Researcher: The target is an oxidoreductase from Aestuariimicrobium: MHREPTILEAAGGPEAVLRLARAWHERVMADEVVSHAFSHGFRADHTERLAAYLTEAWGGPTEFSDHLGSHSEVVSLHSGEGEHVEMDRRGEACFAEALVDAGIPAEVQPVLRDYWHWATVLMAGHPTGHDPSSNEPLPHWGWDGLQPTSAR

The starting minibinder is: SYEEELREEMRKYAEEIKRENPELYERMKELAKEVIRNGYSLASISELYNAIKEFYRDPRIAIDLLQYLIQLFQ

Structure prediction before any mutation:
């Protein structure tokens, strides 16, 4: 079989994504500005939840949506906080550095940075009061960006 | 500042679409208003994103322009 790898496969699969989530957590907690988003603490399992979310978003198993939460809940948690431009920009820098820390192959890093930027824009733009029960599917990302919503 | 530079760059991209494909520009404008009306639903965001990509295929440009257009027309 000679199909192109998914961005998940190119990143190194779920194990690589877990390393990435750990590296991101370390970078975020070390940043004076971004760490304020977590001044009330992280969930004990936040790294594992983030890894599951990214794995699903990038073409992997649907563990997050099946067992951990929903996209609408994630959006609701970030909605209505207002503009956090410096925090978002620093968070994107943390993510870019975490890609390097985790050893993510260079050829896939740009498309993953594009994803993180898109996710940041999506979260920052949602109005106050987003309904976490809206049951929207978790968005999927590929080499060409956002995948069609009707894709499996 | 970075924000001001980005906004000016996105303005230039939007103006190029308006000049080169005014019908697409008008459709993007209406889709941006639909995003706002539909509470940033994934479906409405996807439609705007795909419309922008008809002109700028680079995901990074399309994402930044999407945000710019939503802010411009809210």
């Amino acid at each position: 079989m000679h199909r192109e790898p998914t961005i998940l496969e190119a990143a190194g699969g779920p194990e690589a994504v877990l390393r990435l989530a750990r590296a991101w957590h370390e970078r975020v907690m070390a940043d004076e500005v971004v760490s304020h988003a977590f001044s009330h603490g992280f969930r004990a399992d936040h790294t594992e939840r983030l890894a599951a979310y990214l794995t699903e978003a990038w073409g992997g198993p649907t563990e997050f949506s099946d067992h951990l939460g929903s996209h609408s809940e994630v959006v609701s948690l970030h909605s209505g906080e207002g503009e956090h431009v410096e925090m978002d920009r620093r968070g994107e820098a943390c993510f870019a550095e975490a890609l390097v820390d985790a050893g993510i192959p260079a050829e896939v890093q740009p498309v993953l940075r594009d994803y993180w930027h898109w996710a940041t824009v999506l979260m920052a733009g949602h109005p106050t009061g987003h309904d976490p029960s809206s049951n929207e599917p978790l968005p999927h990302w590929g080499w060409d960006g956002l995948q069609p919503t009707s894709a499996r | 500042s970075y924000e001001e530079e980005l906004r000016e760059e996105m303005r230039k991209y939007a103006e190029e679409i308006k000049r080169e494909n005014p019908e697409l520009y008008e459709r993007m404008k209406e889709l941006a208003k639909e995003v706002i009306r539909n509470g940033y639903s994934l479906a409405s965001i996807s439609e705007l994103y795909n419309a922008i990509k008809e002109f700028y295929r680079d995901p990074r440009i399309a994402i930044d322009l999407l945000q710019y257009l939503i802010q411009l027309f809210q």

Modeller: All the structures and binding effects we discuss are computed, not measured.

Researcher: In the binder, Ser46 grazes target Leu146, Ile63 rests on target His117, Trp118, Val121 and Trp141, and Gln67 also meets that valine. Verdict on S46Y, I63K and Q67I together?

Modeller: Predicted neutral, so the starting design remains the parent, the one we build on. Tyr46 lies along target residues 146 to 148, Lys63 forms a salt bridge with target Asp114 but leaves His117 and Val121, and Ile67 adds target Trp118. Gains and losses may cancel.

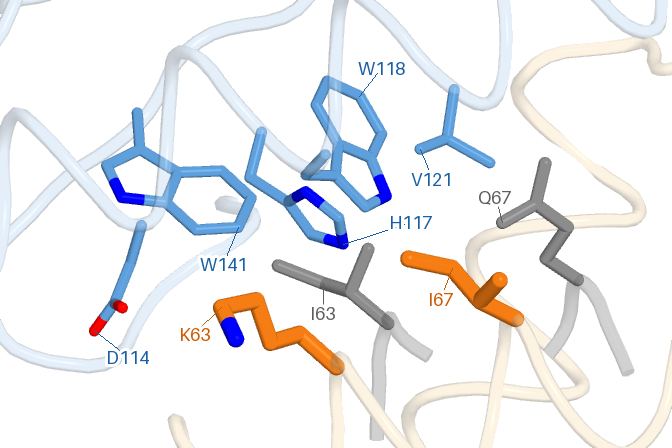
I63K and Q67I near target Asp114, Trp118 and Val121, with old side chains gray, new ones orange and target residues blue. These views use one predicted model apiece and draw its polar contacts as dashes; only those that persist from model to model count as bonds in the text.

Researcher: Binder Pro59, in helix 4, only brushes target Asp114 and Asp144. Is binding impaired by P59Y?

Modeller: No, it's predicted to be preserved, and the parent stays. Tyr59 hydrogen-bonds to target Asp114 and leans on Trp141, Asp144 and Gly145. Binder Leu42 loses target Trp118, however, which may offset that.

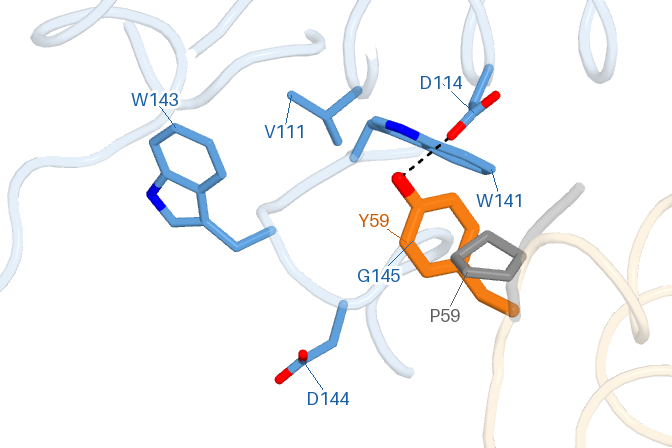
P59Y beside target Asp114, Trp141 and Asp144.

Researcher: In binder helix 3, Ala43 skims target Glu136, and Lys53 hydrogen-bonds to the backbone of target Asp144. Predict the consequence of A43S with K53A for target engagement.

Modeller: Probably no change in predicted engagement, so neither is kept. Ser43 remains marginal, Ala53 has no stable partner, and binder Arg60 loses its salt bridge to target Asp114. Those links seem dispensable here.

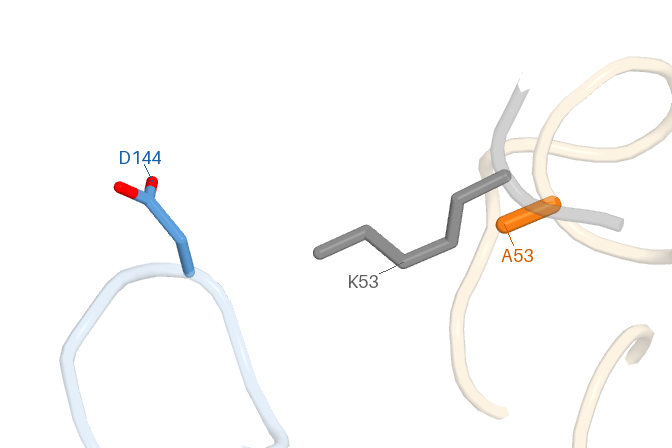
K53A opposite target Asp144.

Researcher: In binder helix 4, Arg60 pairs with target Asp114, while Ile63 and Gln67 cover the patch around target Val121. Does the R60K, I63F, Q67N variant still hold on as well as before?

Modeller: No, it's expected to hold on less well and is dropped. Its placement is too uncertain to read contacts from. Phenylalanine might crowd the patch, but any of the three could be responsible.

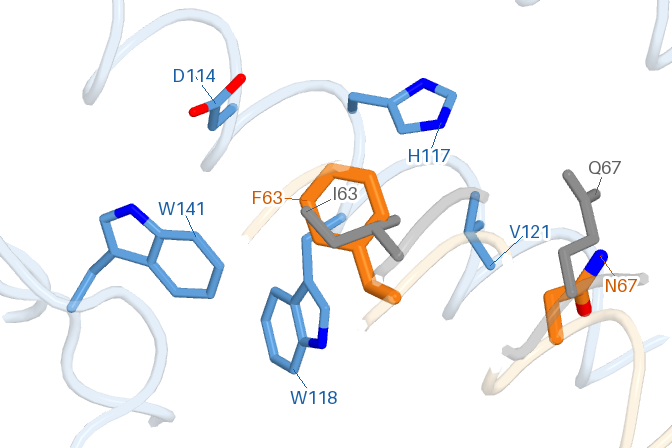
I63F and Q67N with target His117, Trp118 and Val121.

Researcher: Binder Leu42 sits among target Trp118, Glu136, Pro139, Leu146 and Thr149, its backbone hydrogen-bonded to that glutamate. Would L42I hurt the binder's grip?

Modeller: No, modelled binding holds steady, and the parent keeps leucine. Ile42 trades target Trp118 and Leu146 for His71 and retains the rest, backbone bond included. Either hydrophobic shape apparently fits.

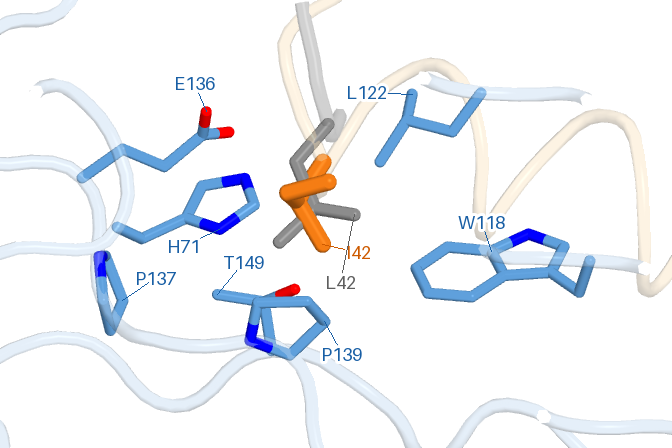
L42I among target His71, Trp118, Glu136 and Pro139.

Researcher: Binder Glu3, in helix 1, lies against target Val85. Verdict on E3F?

Modeller: Neutral in the prediction, and not adopted. Phe3 meets the same valine, as binder Tyr2 now does, while binder Arg60 moves from target Asp114 to Glu92 and His117. Extra hydrophobic surface here seems to buy nothing.

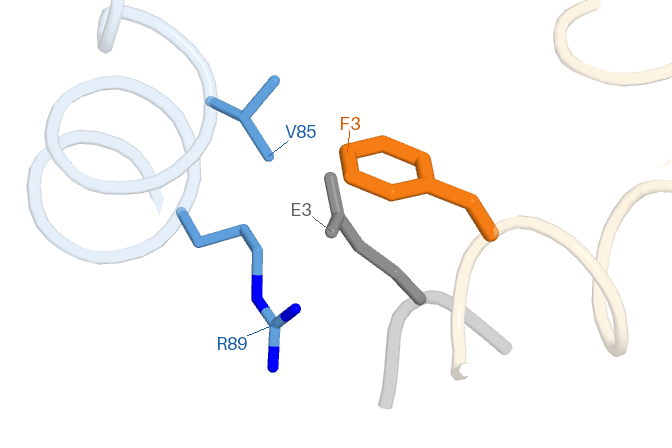
E3F next to target Val85 and Arg89.

Researcher: Binder Ile63 faces target His117, Trp118, Val121 and Trp141. Is binding impaired by I63T?

Modeller: Not at all; predicted binding is greatly enhanced, and this becomes the parent. Thr63 keeps all those partners but Trp141. Binder Ile45 gains target Leu122 and binder Pro59 gains target Gly145, though Leu42 loses target Trp118 and Arg60 its bridge to target Asp114. Threonine is branched like isoleucine but smaller and more polar, which may let the helices settle more comfortably against the target.

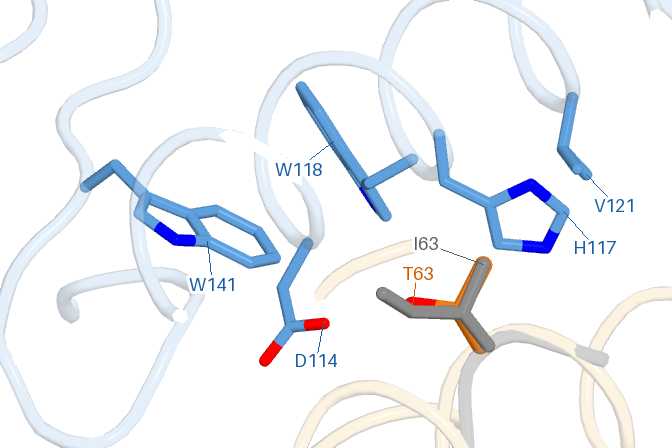
I63T facing target His117, Trp118, Val121 and Trp141.

Researcher: Gly39, in a binder loop, hardly reaches target His126 and Pro127. What do you predict G39R does to engagement?

Modeller: Probably nothing, so the parent stands. Arg39 lies on target Pro127 and hydrogen-bonds to the Thr128 backbone, but pinning down a flexible side chain may cost as much as it earns.

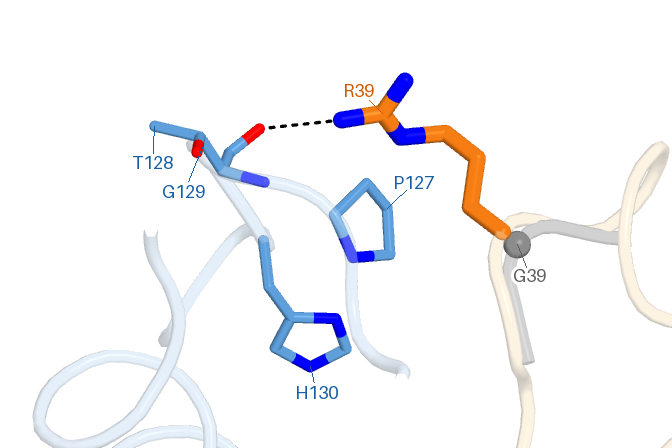
G39R by target Pro127 and Thr128.

Researcher: Binder Tyr40 covers target Gly125, His126 and Pro127, hydrogen-bonding to the glycine's backbone. Does the Y40H variant hold on as well?

Modeller: Yes, just as well by prediction, though it isn't kept. His40 preserves the hydrogen bond and the packing against target His126 and Pro127, and binder Leu42 regains target Trp118. A smaller polar ring seems sufficient.

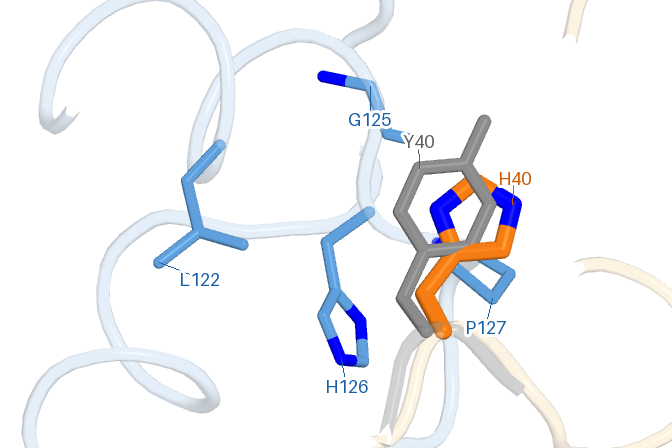
Y40H alongside target Gly125, His126 and Pro127.

Researcher: Binder Glu3 touches target Val85, Arg60 now just skims target Asp114, and Thr63 sits on target His117, Trp118 and Val121. Would combining E3Y, R60H and T63M hurt the grip?

Modeller: Yes, it would sharply weaken predicted binding, so it's discarded. No reliable bound arrangement emerges. Methionine may undo threonine's compact fit, but its effect can't be separated from the other two.

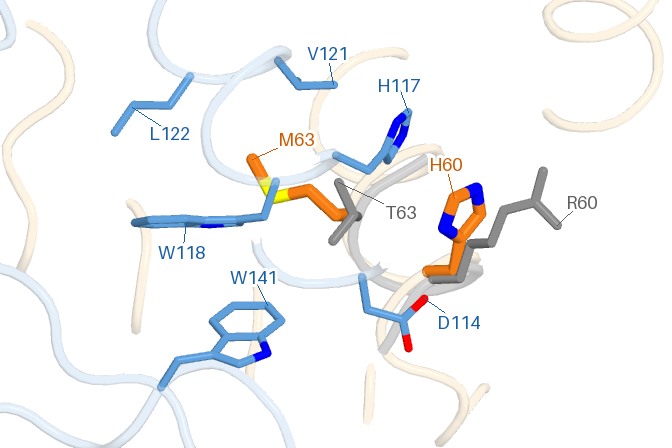
T63M and R60H with target Asp114, His117 and Trp118.

Researcher: Binder Gly39 sits at the fringe of target His126 and Pro127, and Gln67 rests on target Val121. Verdict on G39R plus Q67R?

Modeller: Predicted beneficial, and both enter the parent. Arg39 again engages target Pro127 and Thr128, Arg67 stays on target Val121, and binder Gln71 gains a hydrogen bond to target Glu83. Since G39R alone is neutral, Q67R seems to matter, by itself or in combination. Its long chain may preserve packing while its charge suits an acidic target.

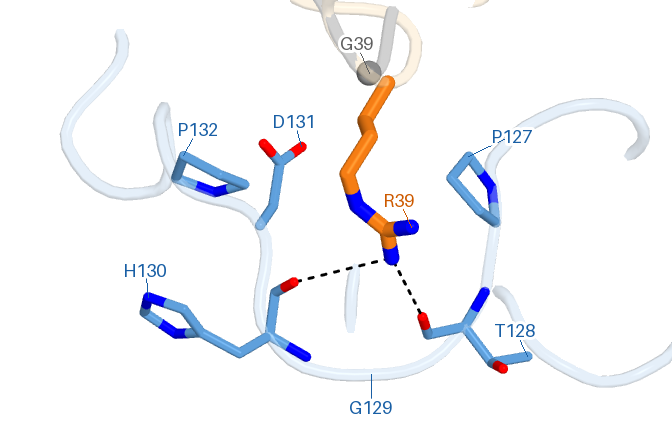
G39R against the target loop from Pro127 to Pro132.

Researcher: Binder Tyr2, Glu3 and Ile45 contact target Arg89, Val85 and Leu122, respectively. Predict the consequence of Y2W, E3W and I45S.

Modeller: Weaker engagement is expected, so the parent stays. The tryptophans keep their positions' partners, but Ser45 scarcely reaches target Leu122, and binder Arg39, Tyr49 and Pro59 each lose a contact. Stripping hydrophobic cover from that leucine is a plausible cause, though not an isolated one.

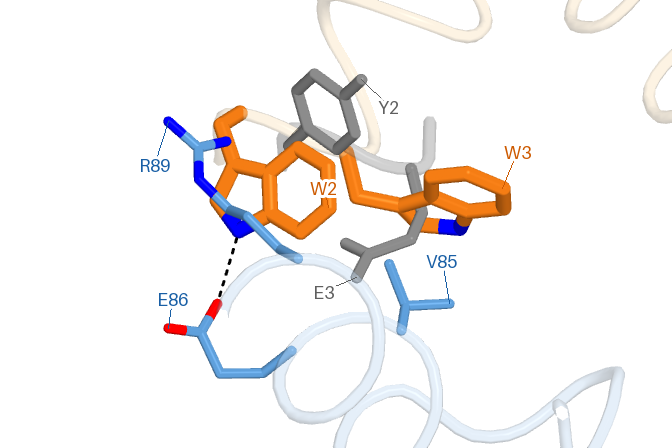
Y2W and E3W near target Val85 and Arg89.

Researcher: In this parent, Arg60 forms a salt bridge with target Glu92 and leans on His117. Does the R60N variant hold on as well as before?

Modeller: No, its computed hold is weaker, and arginine stays. Asn60 only grazes target Asp114 and His117, and binder Tyr49 loses target Trp141. Asparagine probably lacks the reach and charge for this acidic neighbourhood.

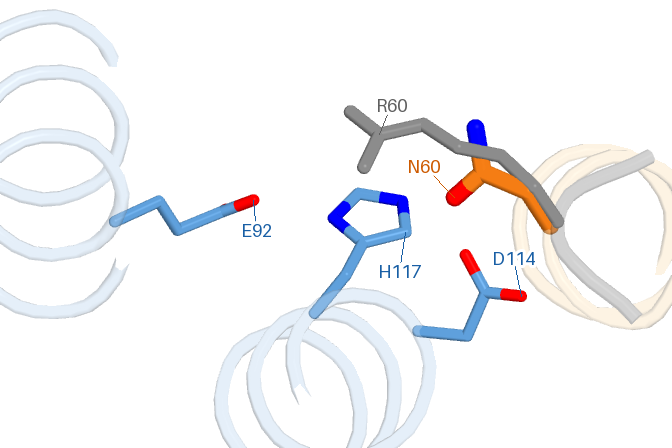
R60N amid target Glu92, Asp114 and His117.

Researcher: Binder Arg39 lies on target Pro127 and bonds to the Thr128 backbone. Would R39F hurt the grip?

Modeller: Yes, it's predicted to weaken binding and is set aside. Phe39 still meets target Pro127 and makes a backbone hydrogen bond to His126, but the Thr128 bond is gone. A rigid nonpolar ring may sit poorly beside the loop's polar backbone.

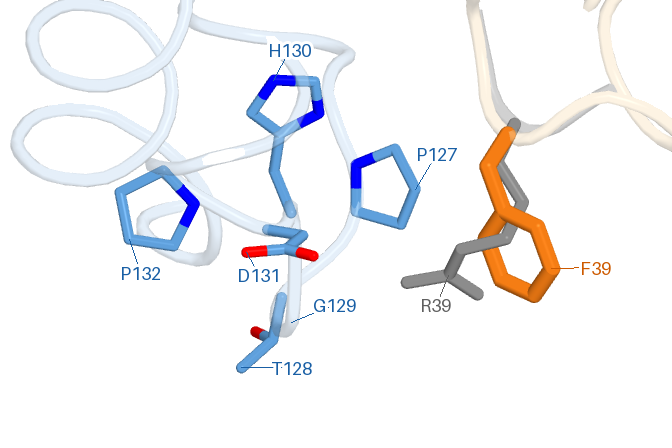
R39F beside target Pro127 and Thr128.

Researcher: Binder Lys53 bonds to the backbone of target Asp144, Asp64 bonds to target His117, and Thr63 nestles against target His117, Trp118 and Val121. Verdict on K53H, T63Y and D64Q?

Modeller: Strongly detrimental by prediction, so none is kept. The complex is too uncertain to assign contacts. Bulk at binder position 63 is again a suspect, but disturbing the two hydrogen bonds could also contribute.

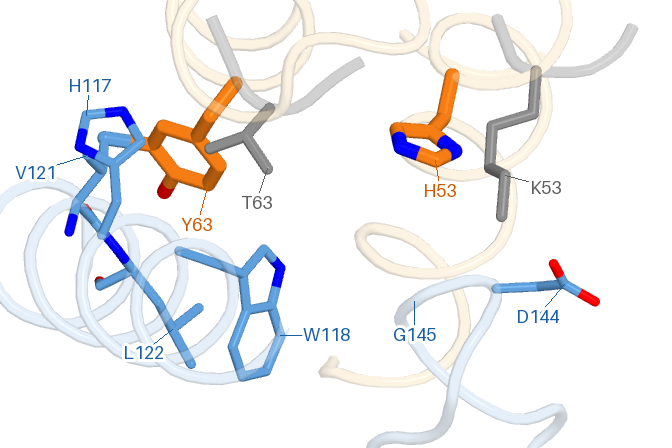
T63Y and K53H with target His117, Trp118 and Asp144.

Researcher: Binder Ile45 touches target Leu122, Asn50 has no lasting partner, and Asp58 sits near the similarly negative target Asp114. Is binding impaired by I45V, N50Q and D58S?

Modeller: Not at all; modelled binding is enhanced, and all three join the parent. Val45 keeps target Leu122, while the longer Gln50 hydrogen-bonds to the backbone of target Leu146 and touches Pro148. Ser58 makes no stable contact but probably relieves repulsion. Target Asp144 also gains packing from binder Lys53 and a salt bridge from binder Arg57. No single change can take the credit.

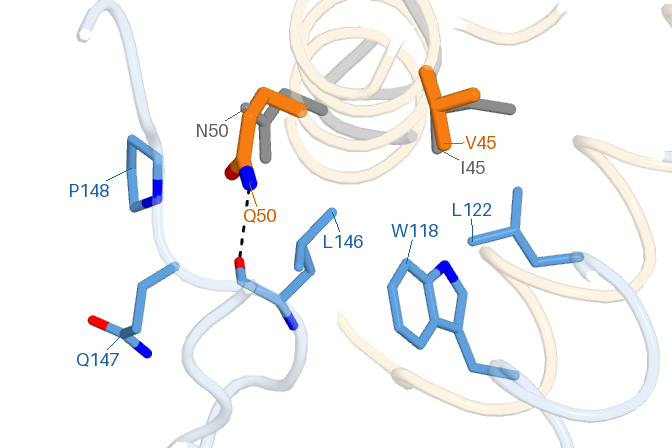
I45V and N50Q near target Leu122, Leu146 and Pro148.

Researcher: Binder Glu3 still rests on target Val85. Predict the consequence of E3D.

Modeller: Probably no change in computed engagement, so glutamate remains. The shorter Asp3 nearly loses the valine, suggesting that contact matters little. Binder Gln71 regains a bond to target Glu83 that the parent lacks, while Arg57 loses its bridge to target Asp144.

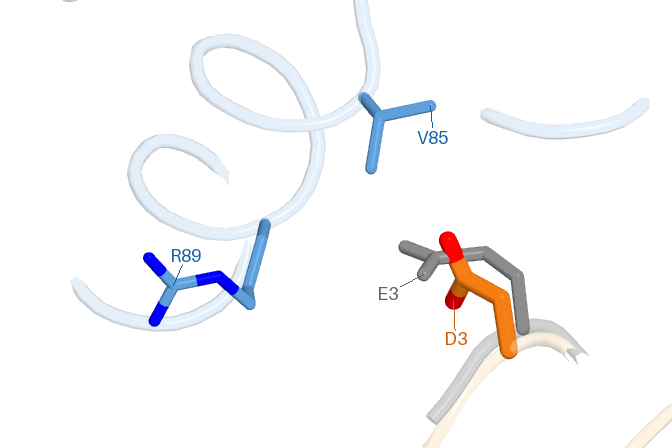
E3D by target Val85 and Arg89.

Researcher: Binder Arg39 now has a backbone bond to target His126 besides its Pro127 and Thr128 contacts. Does the R39G variant still hold on as well?

Modeller: Yes, it's expected to hold just as well, and the parent is unchanged. Gly39 keeps only the backbone bond, and binder Arg57 loses target Asp144. The arginine side chain at 39 again looks optional.

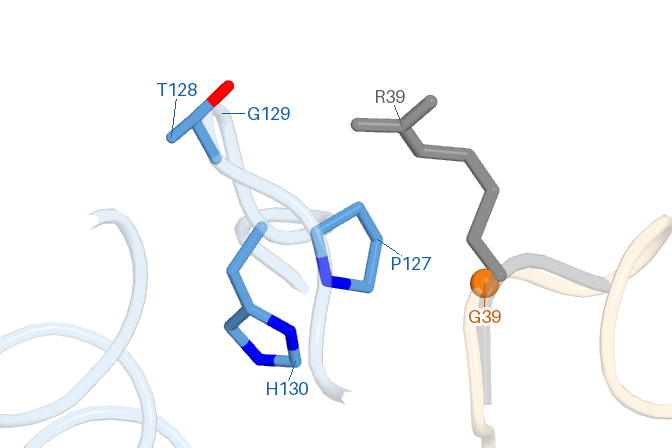
R39G next to target Pro127 and Thr128.

Researcher: Which design is best overall?

Modeller: The current parent, predicted to bind far better than the start, with a confidently modelled interface. It carries G39R, I45V, N50Q, D58S, I63T and Q67R: SYEEELREEMRKYAEEIKRENPELYERMKELAKEVIRNRYSLASVSELYQAIKEFYRSPRIATDLLRYLIQLFQ

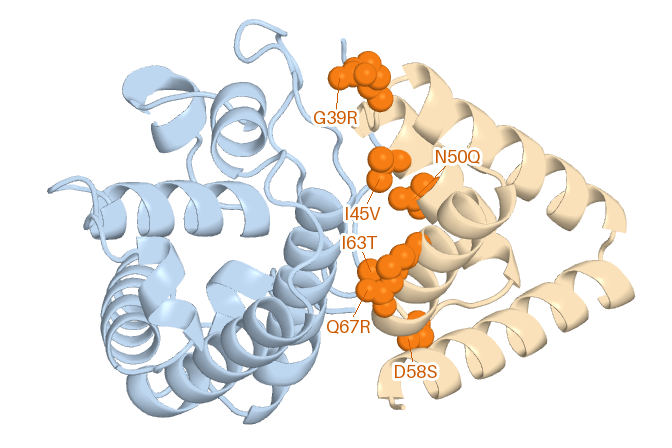
The final complex, with the target pale blue, the binder pale orange and side chains that differ from the start as orange spheres.

Researcher: What does this target want from a binder?

Modeller: Most clearly, the predictions favor a compact threonine at binder position 63, against target His117, Trp118 and Val121. Around it they favor long, positive side chains: Arg60 reaching target Glu92 and Asp114, and Arg67 over target Val121. Binder Asp64 bonds to target His117, though its importance isn't isolated.

In binder helix 3, they favor hydrophobic side chains at 42 and 45, facing target Pro139 and Leu122, with Tyr49 covering target Trp118 and Trp141. Binder Val45, Gln50 and an uncharged Ser58 are favored as a set. The binder loop accepts tyrosine or histidine at 40 and arginine or glycine at 39, and position 3 is tolerant.

They disfavor phenylalanine at 39 and asparagine at 60. On the evidence of combined changes only, they also argue against serine at 45 and against methionine or an aromatic ring at 63.